Engineer: What surface does the binder cover on TusB, this sulfurtransferase complex subunit from Simiduia?

Target: MTTLHIVSKSLANADVQIALVTAQKKDAIVLIGDAVYALFDKSTIETKAKIFALSPDLNARGLDISTDTIQTIVELVDYAGFVKLTESHHPIVSWY

Starting nanobody: EVQLVESGGGLVQPGGSLRLSCAASGRTSRTLFMGWYRQAPGKGRELVAGILAGDGSTGYADSVKGRFTISRDNAKNTLYLQMNSLRPEDTAVYYCAFLIAASPTPPSEVHRYWGQGTLVTVSS

Computed backbone of the complex, before any changes:
Amino acid sequence: MTTLHIVSKSLANADVQIALVTAQKKDAIVLIGDAVYALFDKSTIETKAKIFALSPDLNARGLDISTDTIQTIVELVDYAGFVKLTESHHPIVSWY
Amino acid sequence: EVQLVESGGGLVQPGGSLRLSCAASGRTSRTLFMGWYRQAPGKGRELVAGILAGDGSTGYADSVKGRFTISRDNAKNTLYLQMNSLRPEDTAVYYCAFLIAASPTPPSEVHRYWGQGTLVTVSS
Repeated sequence: MTTLHIVSKSLANADVQIALVTAQKKDAIVLIGDAVYALFDKSTIETKAKIFALSPDLNARGLDISTDTIQTIVELVDYAGFVKLTESHHPIVSWY
Repeated sequence: EVQLVESGGGLVQPGGSLRLSCAASGRTSRTLFMGWYRQAPGKGRELVAGILAGDGSTGYADSVKGRFTISRDNAKNTLYLQMNSLRPEDTAVYYCAFLIAASPTPPSEVHRYWGQGTLVTVSS
């Protein structure tokens, strides 16, 4: 099993950046809440882990990445996908 | 310790309605996600509806959209599932689950808690 990082605060935060840099390729990072704004500042996204973003949180903020190249490094998930991530990773760690 | 107790299940005819309740007790102050799941005989457990605690946004499985409504009452510390227009394929044991951060300071491990389940049978 590999770690799931649930991030709901700015990726510019130092402790989050350390987690991103040290994460392994098998780890997952899911951006929720205001953390989804990081998709529009690619300089804060430096990690070996898979990056997911909760699409309802993008939609609630009026954000659309359908034509953005960021889609090559981030996968959108709905609530069912979010739940699947929490079931397929251990431990689960929240950054708030 | 967190405890979740579901209630409100029963036998109902197709087209009928039921309201499920999930009363939560213990330390729930750092809940990240609350959801209703169901498990039909011989099948895996599936998410039916969920709420993110932060912004209160909700999501539903395609099979229940427009028929089921998830809601919470923070004063009673209770999660609800209003089920309308019930169909035989909705027959299952329904469970509530909470994802709760264990520590008041990040980074925090997150634990999943389950209720005991409540049976819903939709049959003519």

Analyst: A helical face and the neighbouring C-terminal strand. The structures come from a model, and every effect on binding is computed from them, not measured. In sequential numbering, binder Phe33, Tyr37 and Leu47 cover a patch formed by target Tyr79, Phe82 and Val83, while CDR3 pairs with the strand.

Engineer: What happens with S57L and S108A?

Analyst: Binder Ser57, in CDR2, hydrogen-bonds to target Tyr79. Ser108, in CDR3, pairs backbones with target Ser94 and touches Tyr96. The mutant comes out far ahead in the prediction and becomes the template for further edits. Leucine reaches target Asp57 and Ala60, and alanine keeps the backbone pairing. Added packing may help, though the edits share the credit.

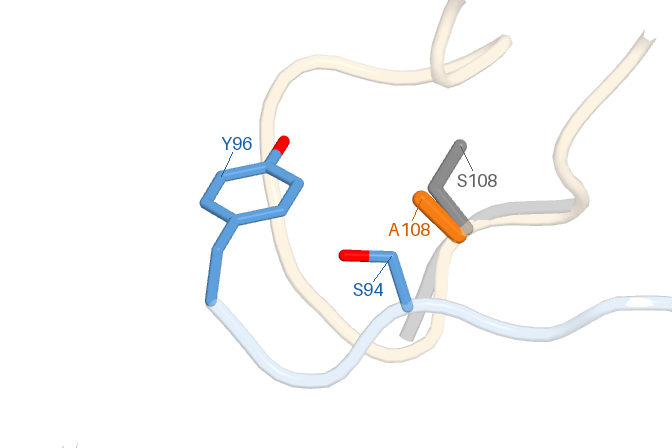
S108A beside target Ser94 and Tyr96, with the old side chain gray, the new orange and target residues blue. Each close-up shows one of several predicted models, with close polar atoms joined by dashes; the discussion ignores those that don't recur across predictions.

Engineer: And G50N?

Analyst: This CDR2 glycine grazes target Tyr79. By the model, the mutant is much more likely to bind, making it the template. Asparagine rests against that ring, plausibly filling a gap, although binder Leu57 loses its backbone bond there.

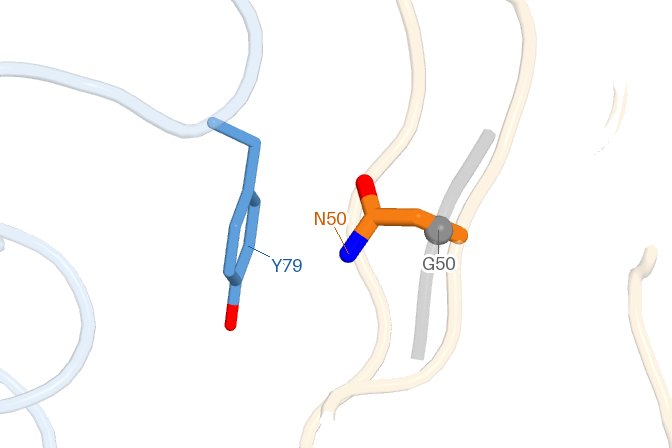
G50N beside target Tyr79.

Engineer: What about L32G with L57M?

Analyst: Binder Leu32, in CDR1, brushes target Ser94, and Leu57 lies against target Asp57 and Ala60. The prediction puts this pair far behind. Glycine holds no contact, methionine shifts to target Pro56 and Ala60, and binder Asp55 loses its salt bridge to target Arg61, a possible cause.

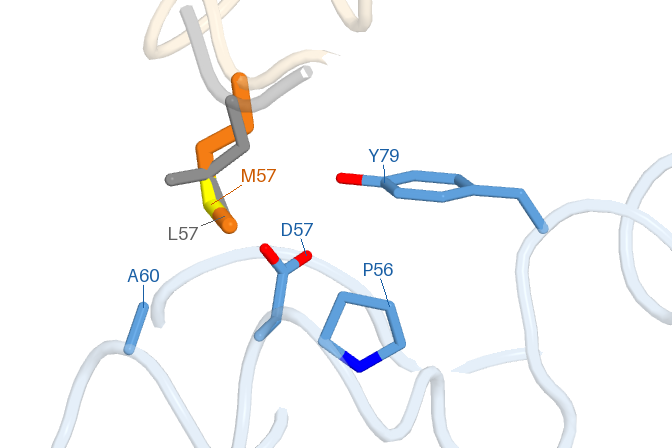
L57M with target Pro56, Asp57, Ala60 and Tyr79.

Engineer: N50Q with L57W?

Analyst: The asparagine meets target Tyr79, the leucine target Asp57 and Ala60. Modelled binding becomes much less likely. The binder shifts, placing glutamine on target Val83 and tryptophan on Tyr79, perhaps because the larger side chains cannot fit the original arrangement.

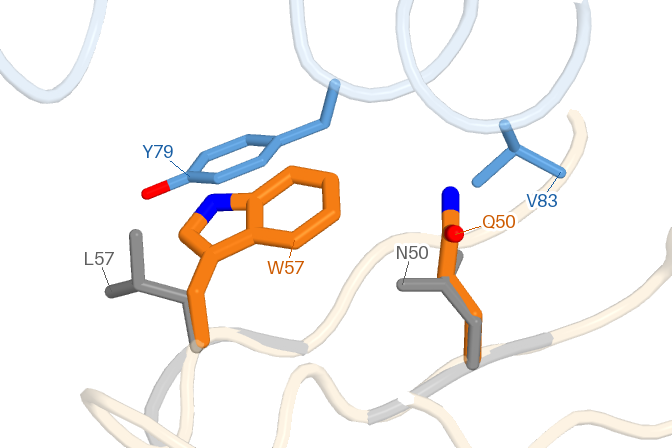
L57W and N50Q near target Tyr79 and Val83, with the old binder overlaid on the new pose.

Engineer: L57M with L99I?

Analyst: Binder Leu57 contacts target Asp57 and Ala60, while Leu99, in CDR3, spans target Phe82 and Thr86. This mutant falls far behind in the prediction. Methionine again moves toward target Pro56, the Arg61 salt bridge goes, and isoleucine keeps only Thr86. Shape seems to matter beyond hydrophobicity.

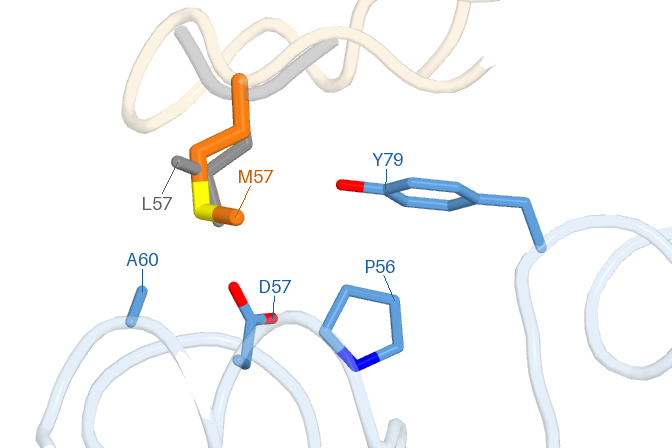
L57M among target Pro56, Asp57, Ala60 and Tyr79.

Engineer: How do F33A and E109D fare?

Analyst: Binder Phe33, in CDR1, covers target Phe82 and Val83, and Glu109, in CDR3, touches target Pro91. The model rates binding much less likely. It cannot place this mutant reliably, so lost aromatic packing is only a guess at the cause.

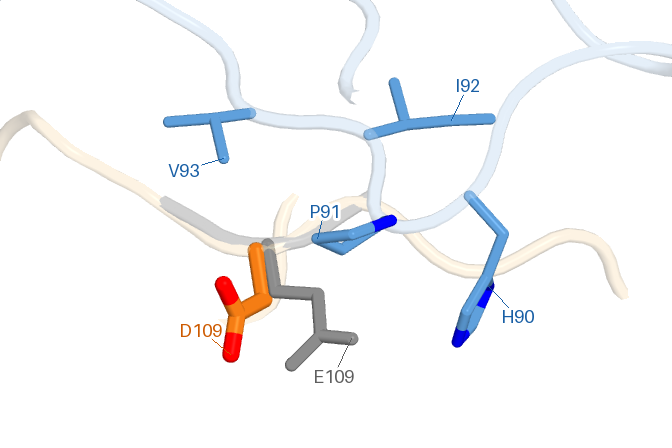
E109D with target His90, Pro91, Ile92 and Val93.

Engineer: T58W and R112L?

Analyst: Binder Thr58, in CDR2, skims target Tyr79. Arg112, in CDR3, hydrogen-bonds to target Thr86 at both backbone and side chain. The pair comes out far behind in the prediction. Tryptophan adds little contact and leucine has no lasting partner, so the missing hydrogen bonds may be responsible.

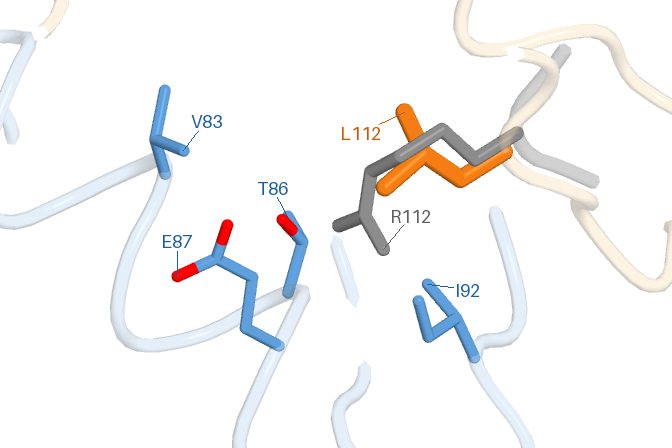
R112L with target Val83, Thr86, Glu87 and Ile92.

Engineer: L57T alone?

Analyst: It replaces the leucine on target Asp57 and Ala60. The mutant is less likely to bind, by the model. Threonine hydrogen-bonds to target Tyr79, as the starting serine does, suggesting that leucine's packing is worth more than that bond.

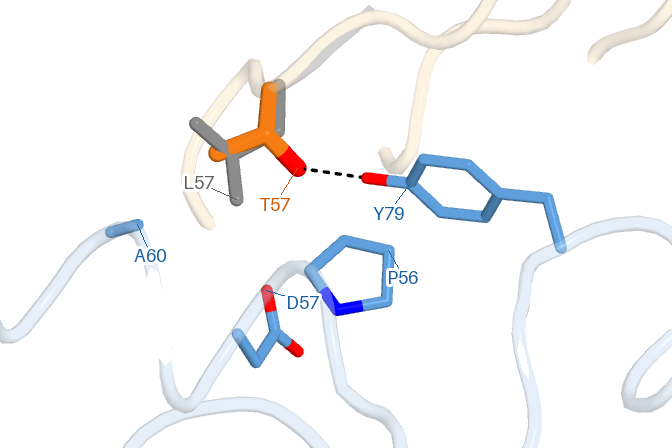
L57T with target Pro56, Asp57, Ala60 and Tyr79.

Engineer: N50A plus T58I?

Analyst: Binder Asn50 leans on target Tyr79, which Thr58 hardly reaches. In the prediction, this lands far behind the template. Alanine still meets the ring and isoleucine remains marginal, so the contacts do not explain the drop.

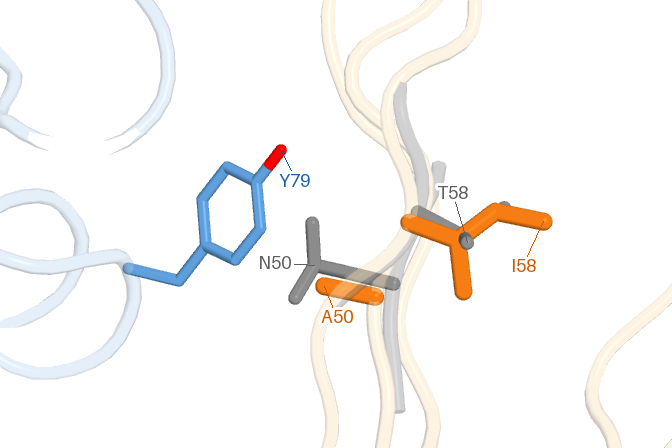
N50A and T58I beside target Tyr79.

Engineer: What about D55S and P106R?

Analyst: Binder Asp55, in CDR2, bridges to target Arg61 near the like-charged Asp57. Pro106, in CDR3, nestles against target Trp95 and Tyr96. The mutant comes out behind in the prediction. Serine gives up the bridge, while arginine forms one with target Asp15 but approaches positive Lys9. The new charge pair may not repay the lost bridge and ring packing.

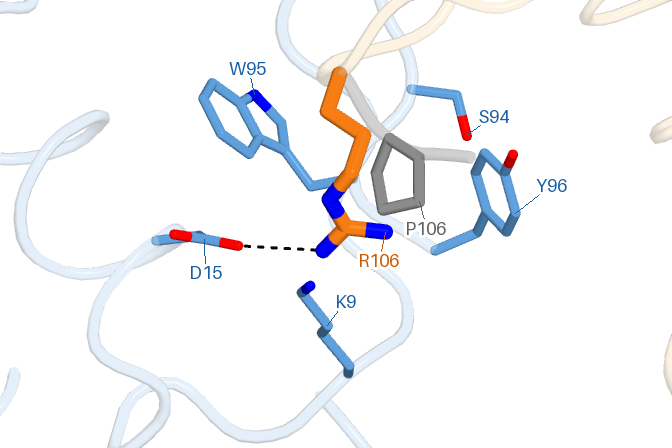
P106R with target Lys9, Asp15, Trp95 and Tyr96.

Engineer: G59Y with P107N?

Analyst: Binder Gly59, in CDR2, grazes target Tyr79, and Pro107, in CDR3, sits on target Trp95. Binding is much less likely, by the model. Both replacements pack against those same partners, but binder Leu47 leaves target Val83 and binder Pro106 loses both aromatic contacts. Crowding or a looser loop could be responsible.

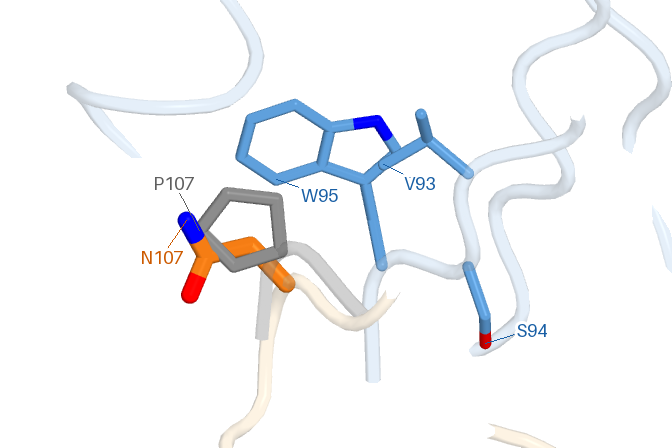
P107N beside target Val93, Ser94 and Trp95.

Engineer: G59F with L99Y?

Analyst: The glycine scarcely meets target Tyr79, and the leucine contacts target Phe82 and Thr86. The prediction places this mutant far behind. Phenylalanine gains target Tyr79 and Ala80, but tyrosine only brushes Thr86, and binder Arg112 loses its hydrogen bonds there. Those losses may outweigh the gain.

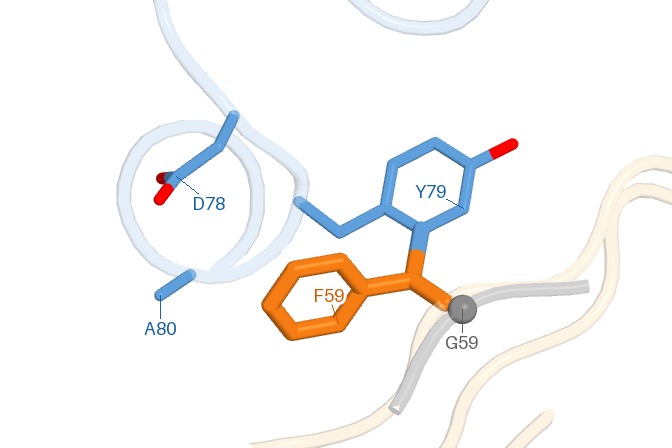
G59F beside target Asp78, Tyr79 and Ala80.

Engineer: L32A and F33M?

Analyst: Binder Leu32 skims target Ser94, and Phe33 covers target Phe82 and Val83. The model finds binding much less likely. Alanine has no stable contact. Methionine keeps both partners, yet binder Leu47 loses target Tyr79 and binder Leu99 loses target Phe82. The rigid ring may organize its neighbours.

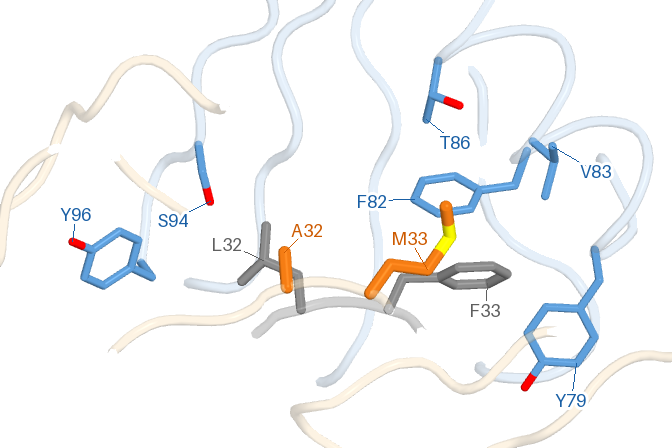
F33M and L32A with target Tyr79, Phe82, Val83 and Ser94.

Engineer: And L99Y by itself?

Analyst: The leucine spans target Phe82 and Thr86. Its replacement comes out far behind in the prediction. Tyrosine hardly reaches Thr86, binder Arg112 loses its bonds there, and binder Phe33 leaves target Val83. This edit alone suffices for those losses, probably through bulk.

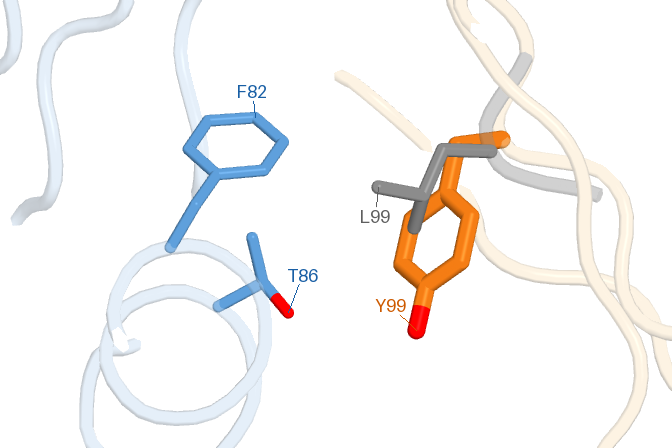
L99Y beside target Phe82 and Thr86.

Engineer: L57I with L99D?

Analyst: Binder Leu57 touches target Asp57 and Ala60, and Leu99 touches target Phe82 and Thr86. Predicted binding is much less likely. Isoleucine turns to target Tyr79, and aspartate makes no persistent contact. A charge probably suits this largely nonpolar spot poorly, though either edit could contribute.

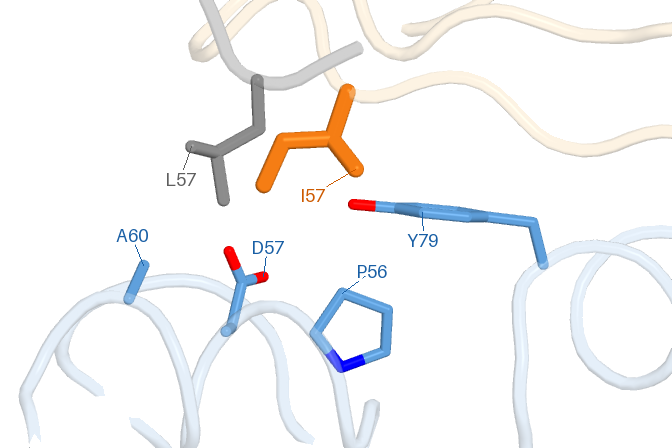
L57I with target Pro56, Asp57, Ala60 and Tyr79.

Engineer: What does L99F do?

Analyst: It again replaces the leucine on target Phe82 and Thr86, and falls far behind in the prediction. Phenylalanine only grazes Thr86, and binder Phe33 and Arg112 lose contacts. The resemblance to tyrosine suggests the ring itself fits poorly.

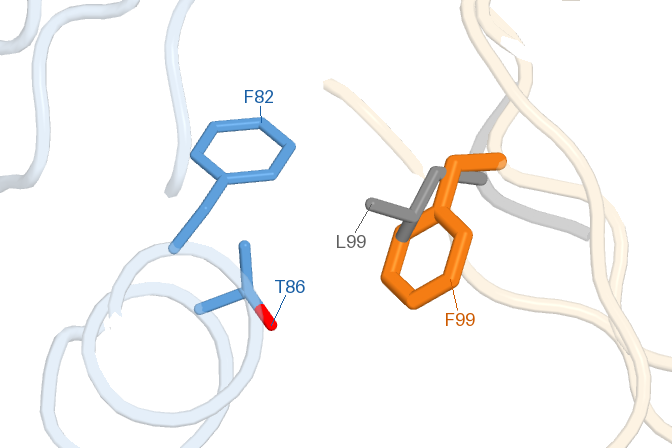
L99F beside target Phe82 and Thr86.

Engineer: A53V and G54I?

Analyst: Neither CDR2 residue has a consistent target contact. The mutant comes out ahead in the prediction and becomes the template. Valine stays uninvolved, isoleucine brushes target Ser8 and Ile32, and binder Ser103 and Thr105 gain backbone hydrogen bonds to target Tyr96. The benefit may be indirect, and neither edit is isolated.

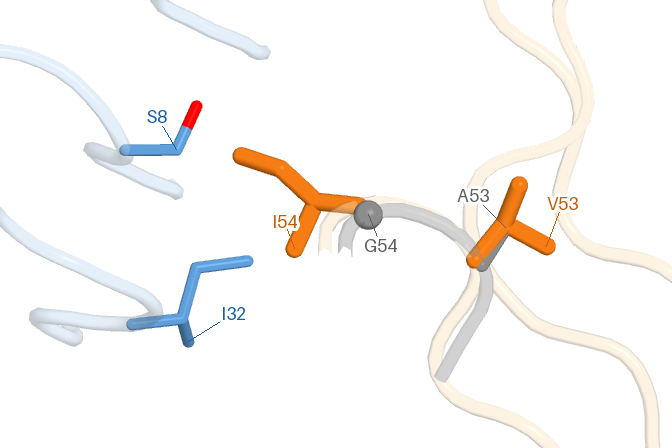
G54I and A53V with target Ser8 and Ile32.

Engineer: And G59R?

Analyst: The glycine lightly touches target Tyr79. By the model, this mutant is much less likely to bind than the new template. Arginine lies against the ring, but binder Leu47 loses target Val83 and binder Leu57 loses target Asp57. As with the aromatic replacements, bulk here may disturb contacts elsewhere.

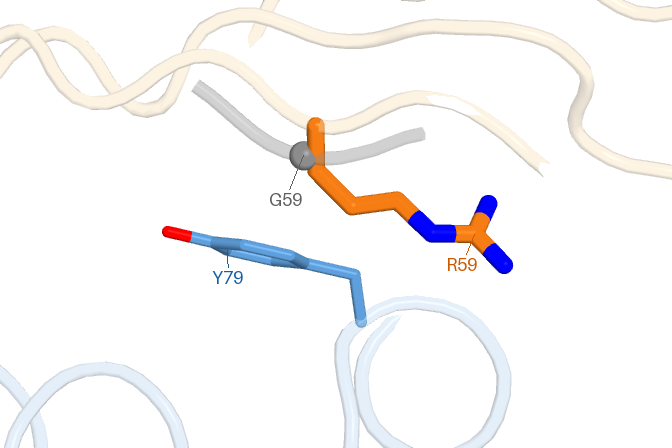
G59R beside target Tyr79.

Engineer: Which design leads overall?

Analyst: The one carrying G50N, A53V, G54I, S57L and S108A. It is far ahead of the start in the prediction, with a confidently modelled interface.

Sequence: EVQLVESGGGLVQPGGSLRLSCAASGRTSRTLFMGWYRQAPGKGRELVANILVIDGLTGYADSVKGRFTISRDNAKNTLYLQMNSLRPEDTAVYYCAFLIAASPTPPAEVHRYWGQGTLVTVSS

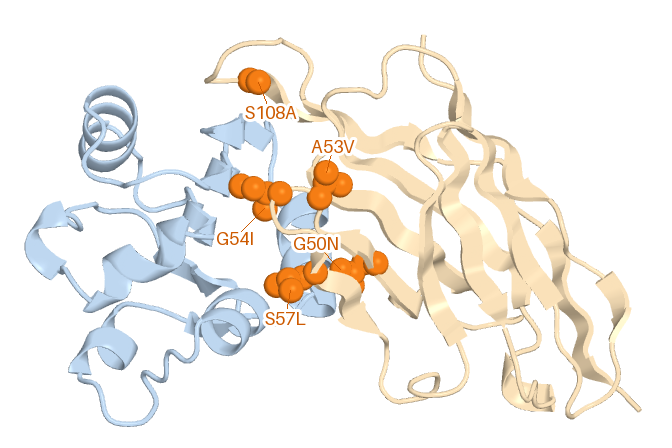
The final complex, target pale blue and binder pale orange, with side chains that differ from the start as orange spheres.

Engineer: So what does this target want from a binder?

Analyst: The predictions favor closely fitted packing over target Tyr79, Phe82, Val83 and Thr86, supplied by the binder's aromatic Phe33 and Tyr37, aliphatic Leu47, Leu52 and Leu99, and compact Asn50. Alongside, they favor binder Leu57 against target Asp57 and Ala60, and the hydrophobic pair Val53 and Ile54 in CDR2.

The preferred design also keeps its polar anchors: binder Asp55 to target Arg61, and binder Arg112 to target Thr86. Binder Ala108 and Val110 pair backbones with target Ser94 and Ile92, while the CDR3 prolines at 106 and 107 cover target Trp95 and Tyr96.

The predictions argue against rings at binder position 99 and threonine at 57. Bulk at 59 also fares poorly and, on the weaker evidence of paired edits, so do a charge at 99 and replacing Phe33, Asn50, Arg112 or those prolines. A new contact seldom helps the prediction when it displaces these established ones.